# Designing a minibinder against a UbiD family decarboxylase

A tyrosine sits on one helix of our target, a UbiD family decarboxylase from Bdellovibrionota, with a phenylalanine and a lysine following it. Facing them is a 71-residue helical minibinder. Every structure and binding outcome here is a computed prediction, and none comes from an assay.

Target sequence: MKIKLKTCTEEELWKYVAVHLKEKGIDTILVGGAVVAIYTKGLYRSGDLDFVRASMFTEGLEEAMNEIGFMKFDARRYAHPECKHLLIEFPGGPPLGIGEDYLIKPQEVKIGKTIIKIFSPTDCVKDRLASYIYFKSMEGLNQAVLVAQEQDVNFASIKKWCEGENALWAFEDLVEKLKKN

Starting binder: MLSEETQAKLDEFLEKAEEVRKEMGPEHDSVVEVLKEMFEAAIEKYEGDEEKLLKAAQKQHNRAVGYMKYF

Structure prediction before any mutation:
Amino acid sequence: MKIKLKTCTEEELWKYVAVHLKEKGIDTILVGGAVVAIYTKGLYRSGDLDFVRASMFTEGLEEAMNEIGFMKFDARRYAHPECKHLLIEFPGGPPLGIGEDYLIKPQEVKIGKTIIKIFSPTDCVKDRLASYIYFKSMEGLNQAVLVAQEQDVNFASIKKWCEGENALWAFEDLVEKLKKN
Amino acid sequence: MLSEETQAKLDEFLEKAEEVRKEMGPEHDSVVEVLKEMFEAAIEKYEGDEEKLLKAAQKQHNRAVGYMKYF
């Protein structure tokens, strides 16, 4: 798979990295702000790609990343000298609050023989609302609104999840902003 | 009103969450405040049922800590 690292989009880099890792036996799920960028067709742009590992055994992650020129520069992040606009990050833990009481069902995309994974639009909204609820991030709320405007999302599921987070007010804020737009 | 034992357990949840916050850095400053607010709401919601209160608080604590590590 060929890529122009200097100018690649979040989606192009996701597919490039995720396919390479999967072919090395490292199954990942794209999460976070890059998912917003993909589902909003670039209305939002992210500065990094966040990958959670889908399996417990991910030996050789750093070696696999080095094979495609991405070098680790701190505990969680990788950079490529030809890709100055996007970083690769592996968060310190899984999105437990989104998946602990719910089975995570990522969207699957087939690239040749390889299956790669990304948060569903509904889980992306939950992810962004978690940032709003726990980190008081207005950016998180605004990104959730953008995704819900551009994609079909399961509002009943999002509402139920917000209730389980003791944060029904966050769901009400989402709906209120959607009505104004 | 809460028993002294239950209040101590809630305080312990907040203390442990604060330890994680300090390890993760200043961008997580709000999470322990949010957790405390959720505890205050849960105290009202489960008035008279300290077993349900502590179960809810444990779940809220686990989620707050998990989100600090994820984000």
């Amino acid at each position: 798979m060929k890529i122009k690292l200097k100018t690649c989009t979040e989606e192009e880099l996701w597919k490039y990295v995720a396919v390479h890792l999967k072919e090395k036996g490292i199954d990942t799920i794209l999460v976070g702000g890059a998912v917003v960028a993909i589902y909003t067709k670039g209305l939002y742009r992210s500065g990094d790609l966040d990958f959670v590992r889908a399996s417990m055994f991910t030996e050789g992650l750093e070696e696999a990343m080095n094979e495609i020129g991405f070098m680790k520069f701190d505990a969680r992040r990788y950079a490529h000298p030809e890709c100055k606009h996007l970083l690769i990050e592996f968060p310190g833990g899984p999105p437990l609050g989104i998946g602990e009481d719910y089975l995570i069902k990522p969207q699957e995309v087939k690239i040749g023989k390889t299956i790669i994974k990304i948060f569903s639009p509904t889980d992306c909204v939950k992810d962004r609302l978690a940032s709003y609820i726990y980190f008081k991030s207005m950016e998180g709320l605004n990104q959730a609104v953008l995704v819900a405007q551009e994609q079909d999302v399961n509002f009943a599921s999002i509402k139920k999840w917000c209730e389980g987070e003791n944060a029904l007010w966050a769901f009400e804020d989402l709906v209120e902003k959607l009505k104004k737009n | 009103m809460l028993s002294e034992e239950t209040q101590a357990k809630l305080d312990e949840f907040l203390e442990k969450a604060e330890e994680v916050r300090k390890e993760m850095g200043p961008e997580h400053d709000s999470v322990v405040e949010v957790l405390k607010e959720m505890f205050e709401a849960a105290i009202e919601k489960y008035e008279g049922d300290e077993e349900k209160l502590l179960k809810a608080a444990q779940k809220q604590h686990n989620r707050a800590v998990g989100y600090m590590k994820y984000f």

That tyrosine is the target's Y134. The binder's helix 2 lies against it and its neighbours F135 and K136. Helix 3 also meets Y134, then runs on toward the target's D127 and the loop around P91.

In each trial, a script makes substitutions in the best binder so far, which we call the incumbent.

## Trial 1: Y70V

Would Y70V be expected to disrupt binding to the target?

Prediction: Yes, severely, and the starting design remains the incumbent.

The binder's Y70, at the end of helix 3, nestles against the target's V31, V52, P91, P95 and D127. It hydrogen-bonds to D127 and, through its backbone, to R76. With valine, no reliable complex emerges, presumably because it has neither the ring's reach nor its hydroxyl.

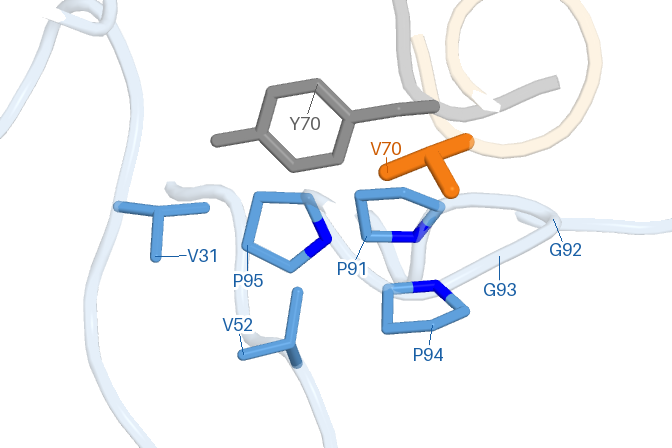
Y70V laid onto the earlier pose near the target's V31, V52 and P91, with the old side chain gray, the new one orange and target residues blue. These views use one predicted model apiece and draw its polar contacts as dashes; some don't hold up in repeat predictions, and the text doesn't count them.

## Trial 2: E27T+S30A+E33L+Y67Q

Can you tell whether E27T+S30A+E33L+Y67Q improves or worsens predicted binding?

Prediction: It worsens it, so the set is dropped.

On helix 2, S30A removes a hydrogen bond to the backbone of the target's Y134, and E33L removes a salt bridge with K136. On helix 3, Q67 finds the target's G97 backbone but leaves A130. Loop position 27 only grazes the target either way. Several losses could contribute, and we cannot separate them.

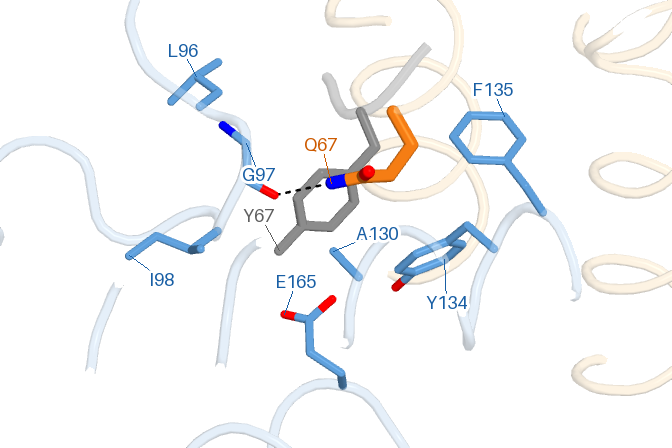
Y67Q with the target's G97, A130, Y134 and F135.

## Trial 3: H28F+K69H

Relative to the incumbent, would H28F+K69H be expected to raise or lower binding?

Prediction: Raise it, most likely. Both substitutions carry forward.

Loop residue 28 rests on the target's F135 before and after. On helix 3, H69 keeps the backbone hydrogen bond to the target's G92 and adds one to R76. That bond might steady the helix end, but neither substitution can claim the gain alone.

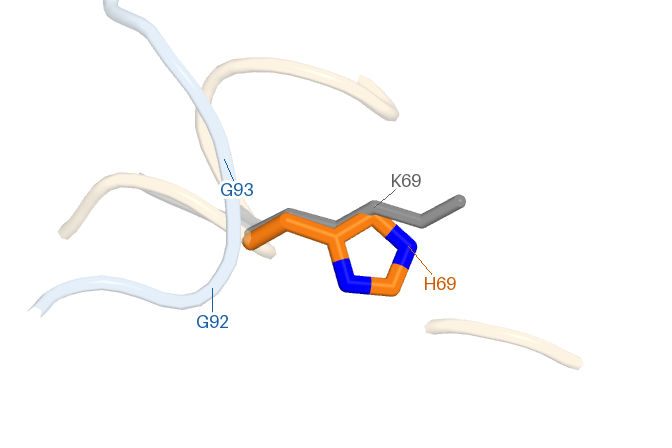
K69H beside the target's G92 and G93.

## Trial 4: Q60N+Y70L

Would you expect Q60N+Y70L to loosen the binder's hold?

Prediction: Yes, it loosens greatly, and we keep the incumbent.

The pose shifts. L70 touches the target's V31, G32 and D50, abandoning V52, the prolines and D127, while the binder's Y67 comes away from Y134. N60, on helix 3, loses only a glancing contact with N166. Given trial 1, the missing tyrosine is the likelier cause.

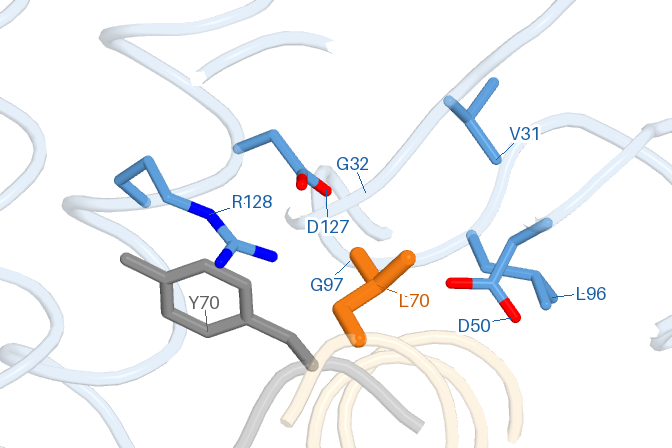
Y70L with the target's V31, G32, D50 and R128, the old binder laid onto the new pose.

## Trial 5: R63S

True or false: R63S would favor binding in the model.

Prediction: False; binding is about the same, and R63 stays.

On helix 3, the arginine forms a salt bridge with the target's E165. Serine gives that up and sits against Y134. Either the new contact compensates, or the bridge is worth little, as is common when water competes for the charges.

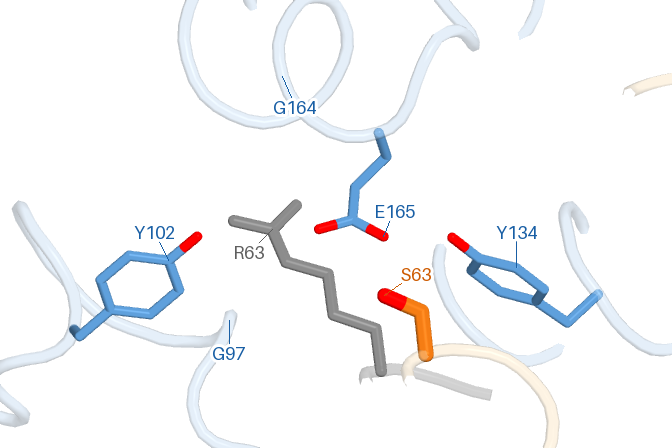
R63S with the target's Y134, G164 and E165.

## Trial 6: F28H+E37R+R63P+Y67V

Is the F28H+E37R+R63P+Y67V variant expected to be a stronger binder?

Prediction: No, it is far weaker and is discarded.

The model cannot place this binder with confidence, so we reason from the old contacts. E37R, on helix 2, puts a positive charge where glutamate paired with the target's K136. Y67V removes a ring from A130 and Y134, and F28H restores the original residue beside F135. Position 63 tolerates serine, but proline may break the helix. The blame could be shared.

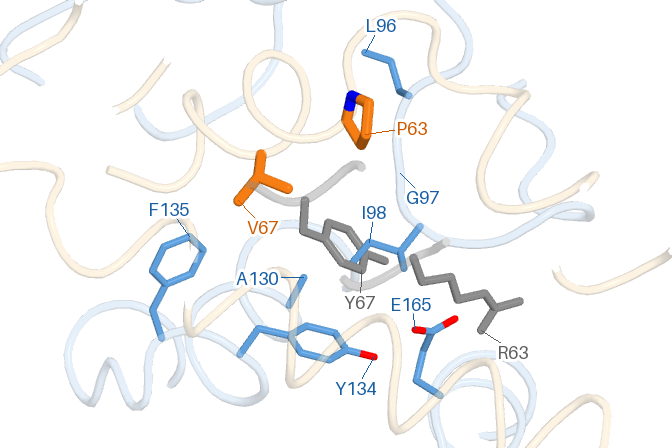
Y67V and R63P near the target's A130, Y134 and E165.

## Trial 7: E27R+M38H+A41P+Q60K

Would E27R+M38H+A41P+Q60K disrupt the modelled binding?

Prediction: No, it enhances binding, and all four substitutions enter the incumbent.

K60 reaches the backbone of the target's E165, a plausible gain because a carbonyl suits lysine's amine. The rest looks unpromising. R27 approaches the target's like-charged R76, H38 on helix 2 trades methionine's packing on Y134 for a brush with N166, and P41 has no lasting target contact. The contacts only partly explain this result.

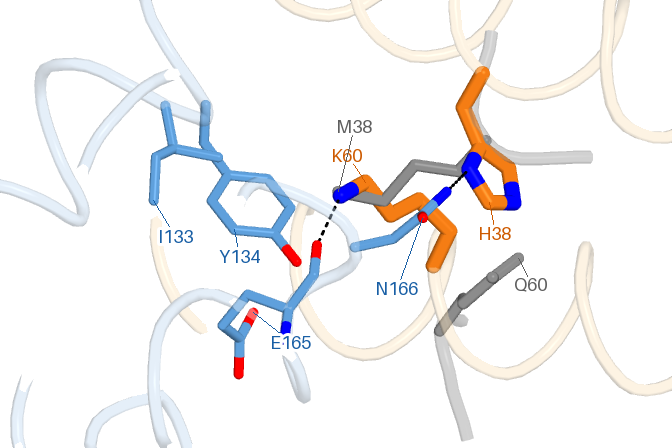
Q60K and M38H with the target's Y134, E165 and N166.

## Trial 8: R27A+V31Q+E37N+A64L

Does R27A+V31Q+E37N+A64L improve or worsen predicted binding?

Prediction: It worsens it sharply, and nothing is kept.

No dependable pose is found. In the incumbent, the binder's V31 lies on the target's F135 and its A64 on Y134, so polar glutamine and bulkier leucine may fit poorly. The set also removes the charge that paired with K136 and the one near R76. We cannot single out a cause.

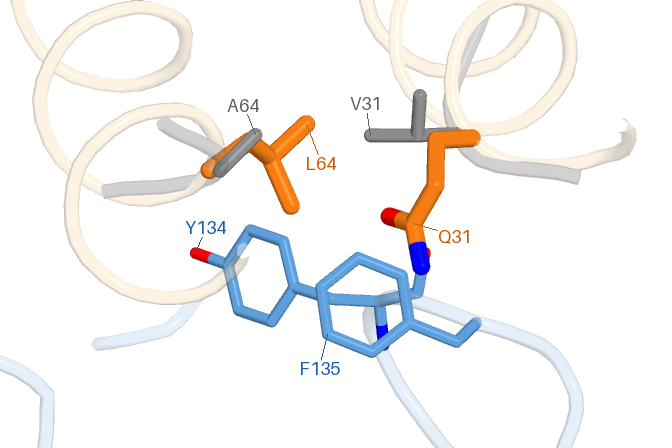
V31Q and A64L laid onto the earlier pose, beside the target's Y134 and F135.

## Trial 9: A56F

Would A56F be expected to raise or lower binding, compared with the incumbent?

Prediction: Neither; it likely leaves binding unchanged, so alanine stays.

A56, on helix 3, has no persistent partner on the target. Phenylalanine reaches N166, while the binder's A64 loses its packing on Y134. A polar loop residue probably offers a hydrophobic ring little reward.

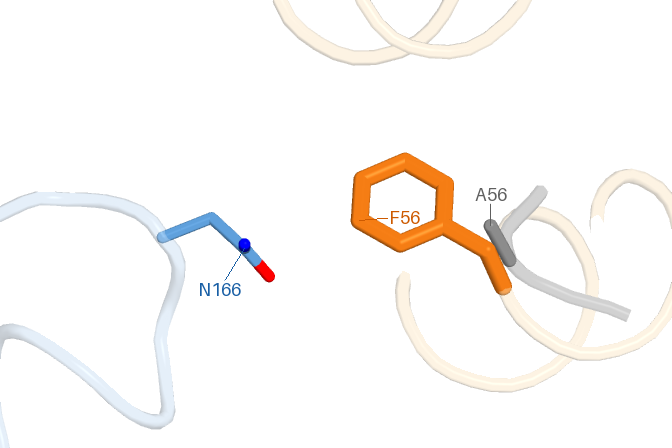
A56F next to the target's N166.

## Trial 10: F28S

Would you expect F28S to loosen the binder's hold?

Prediction: No, it tightens it, and S28 joins the incumbent.

Serine hardly reaches the target's F135, where phenylalanine packed. Yet helix 2 now engages Y134 more fully: the binder's S30 hydrogen-bonds to its backbone, and V31 and H38 pack against it. The E37 salt bridge to the target's K136 disappears, as do V34's packing there and K60's bond to E165.

Perhaps the smaller residue lets the helix settle. If so, the gain in trial 3 may owe more to H69 than to F28.

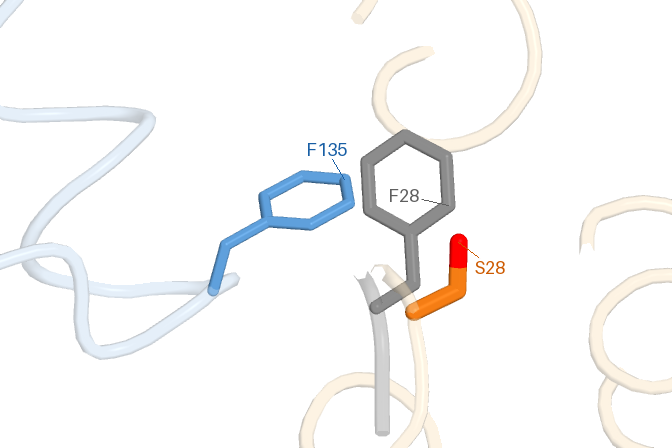
F28S beside the target's F135.

## Trial 11: S28V+Y67L

True or false: relative to the incumbent, S28V+Y67L would favor modelled binding.

Prediction: False; it disfavors binding, and the pair is set aside.

Position 28 only skims the target's F135 either way. The binder's Y67 spans the target's I98, A130 and Y134, whereas leucine keeps only Y134, and Y70 loses its packing on D127. New contacts from the binder's V31 and R63 apparently do not compensate. The lost ring is a reasonable suspect, though valine may contribute.

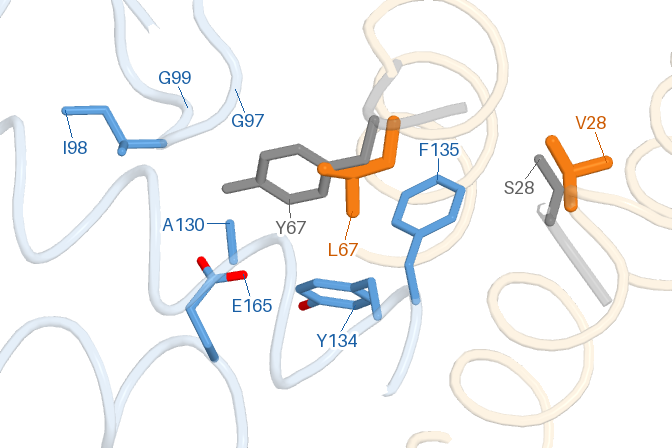
Y67L and S28V with the target's I98, A130, Y134 and F135.

## Trial 12: Y67V+Y70I

Is the Y67V+Y70I variant predicted to bind more strongly?

Prediction: No, it binds much more weakly, and both tyrosines stay.

V67 touches the target's Y134 and F135 but misses I98 and A130. I70 lies on L96 and G97, away from the tyrosine's pocket and without its hydrogen bonds. Hydrophobicity alone seems insufficient, since these short, branched side chains cannot reproduce the rings' shape.

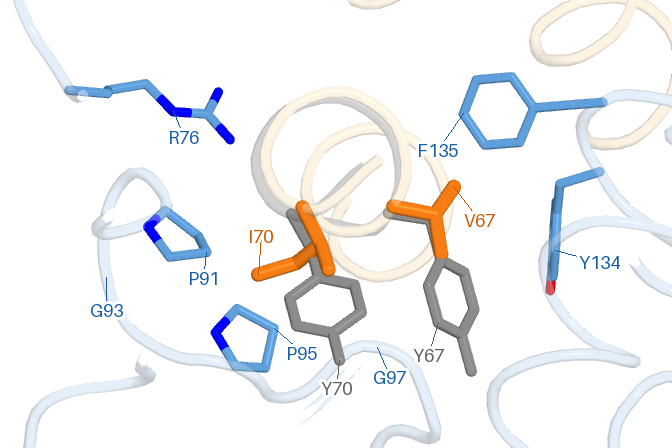
Y70I and Y67V near the target's P91, G97, Y134 and F135.

## Trial 13: V31N

Would V31N on the binder be expected to disrupt binding?

Prediction: Yes, badly, so valine is retained.

Like valine, asparagine packs on the target's Y134 and F135, and it even adds hydrogen bonds to the Y134 backbone. However, the binder's H38 leaves Y134, and K60 swaps its bonds with G164 and N166 for one with Y134. Stripping water from an amide to place it against aromatic rings may cost more than the new bonds repay.

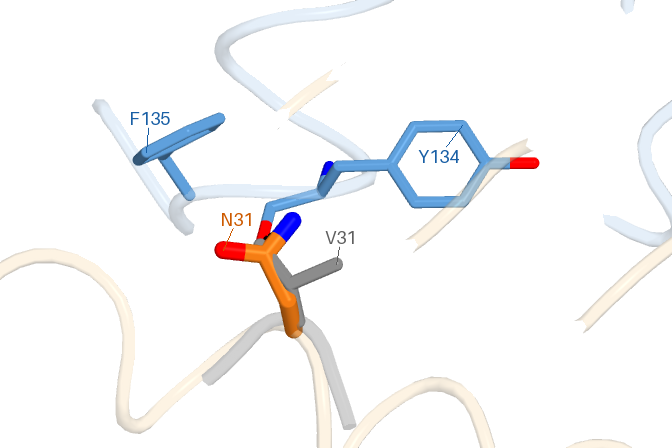
The binder's V31N against the target's Y134 and F135.

## Trial 14: R27W+S30N

Can you tell whether R27W+S30N improves or worsens predicted binding?

Prediction: It worsens it greatly, and the incumbent stands.

W27 packs on the target's F135, which arginine only grazed. N30 still touches K136 but lacks serine's hydrogen bond to the Y134 backbone. Further along, the binder's V31 leaves Y134, K60 leaves N166 and Y67 leaves I98. The extra packing on F135 does not appear to offset these losses.

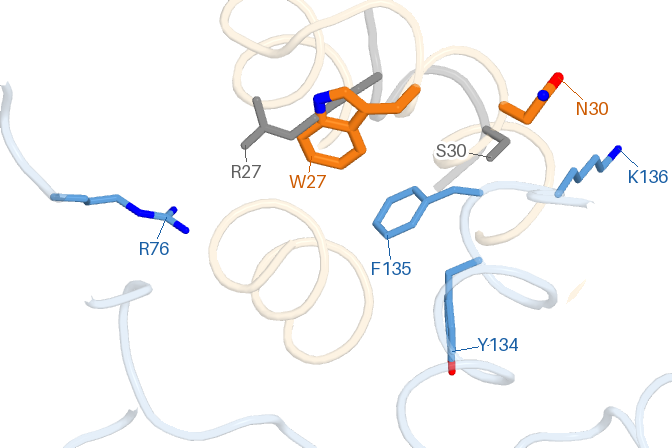
S30N and R27W with the target's Y134, F135 and K136.

## Trial 15: S30D

Relative to the incumbent, would S30D be expected to raise or lower binding?

Prediction: Lower it, and by a lot. Serine stays.

Aspartate touches the target's K136 without forming a salt bridge, and the bond to the Y134 backbone goes. The binder's V31, K60 and Y67 lose the same contacts as in trial 14, now through a single substitution. Serine's small hydroxyl probably sets the seating of helix 2, a reading that also fits the results with alanine and asparagine.

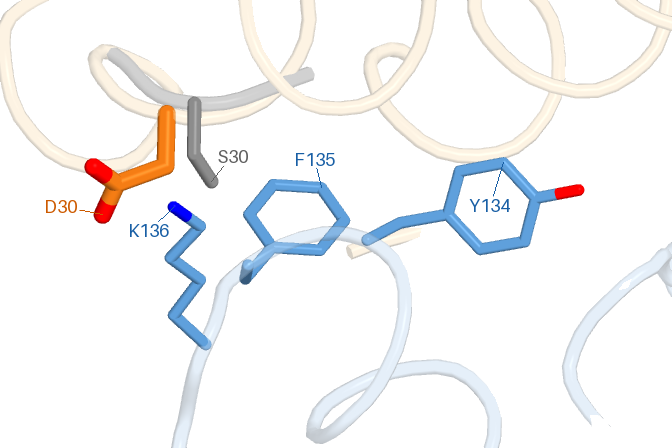
S30D beside the target's Y134, F135 and K136.

## Trial 16: H69L

Would you expect H69L to loosen the binder's hold?

Prediction: No, the hold is essentially unchanged, and we keep H69.

Leucine preserves the hydrogen bonds to the target's R76 and G92, and adds some packing on G92. Those bonds use the binder's backbone, which may explain why such different side chains serve about equally well.

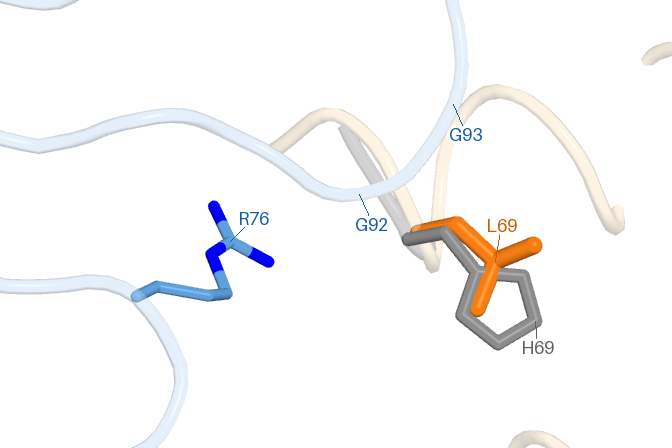
H69L with the target's R76, G92 and G93.

## Trial 17: A64K+Y70R

True or false: A64K+Y70R would favor binding in the model.

Prediction: False; it strongly disfavors binding and is not adopted.

The model finds no convincing arrangement. Arginine might pair with the target's D127, but it would bring charge among V31, V52 and P91, where the tyrosine ring fits. Lysine adds bulk and charge where alanine just brushes Y134. Either could hurt.

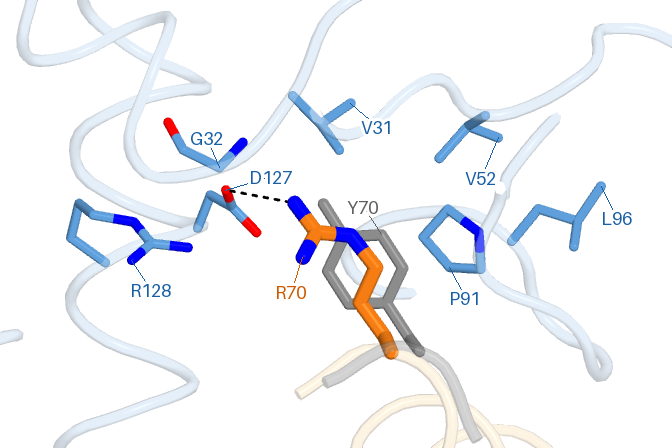
Y70R near the target's V31, V52, P91 and D127.

## Trial 18: R27K+Y67N+Y70G+F71Y

Is the R27K+Y67N+Y70G+F71Y variant expected to be a stronger binder?

Prediction: No, it is much weaker, and the incumbent remains.

The complex cannot be modelled with confidence. Y67N and Y70G strip both tyrosine rings from helix 3, which seems explanation enough. That leaves us unable to judge R27K, at the fringe near the target's F135, or F71Y, which adds a hydroxyl to the terminal ring lying against D127, A130, S131 and F135.

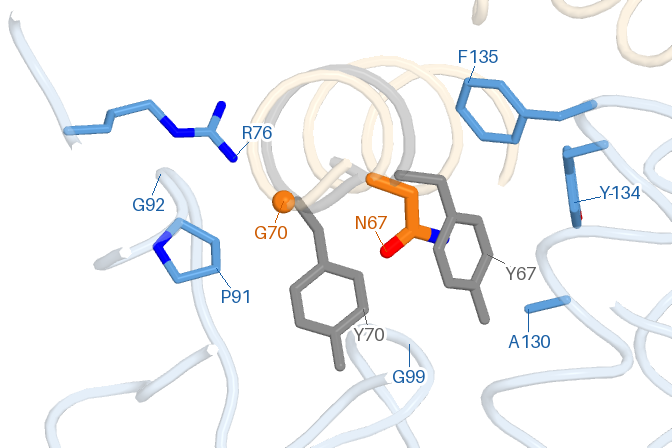
Y67N and Y70G laid onto the earlier pose near the target's P91, A130 and Y134.

## The best design

The overall best comes from trial 10 and differs from the start by E27R+H28S+M38H+A41P+Q60K+K69H. Its predicted binding is far better than the starting design's, and its interface is modelled with confidence.

Final binder: MLSEETQAKLDEFLEKAEEVRKEMGPRSDSVVEVLKEHFEPAIEKYEGDEEKLLKAAQKKHNRAVGYMHYF

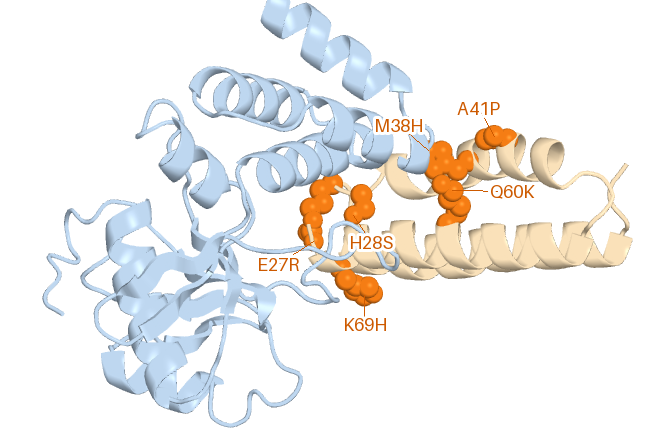
The final complex, with the target pale blue, the binder pale orange and side chains that differ from the start as orange spheres.

## What this target wants from a binder

The predictions favor an aromatic cluster at the binder's C-terminus. Y70 fills the pocket formed by the target's V31, V52 and P91 while hydrogen-bonding to D127, and every variant without it fares far worse. Y67 spans the target's I98, A130 and Y134, and F71 lies alongside, although neither is changed alone.

On helix 2, they favor a small hydroxyl at position 30 for the target's Y134 backbone and a compact nonpolar residue at 31 against Y134 and F135. The binder's V34 and H38 complete the packing on Y134. In the preceding loop, serine at 28 does better than phenylalanine.

At the edge, the binder's K60 bonds to the target's G164 and N166, though its individual worth is untested. There is some freedom nearby, since F56, S63 and L69 each leave predicted binding about the same.

The predictions argue against replacing either tyrosine, putting an amide at 31, or substituting S30. They also caution against trusting an added hydrogen bond or aromatic contact before checking how the rest of the binder sits against the target's Y134.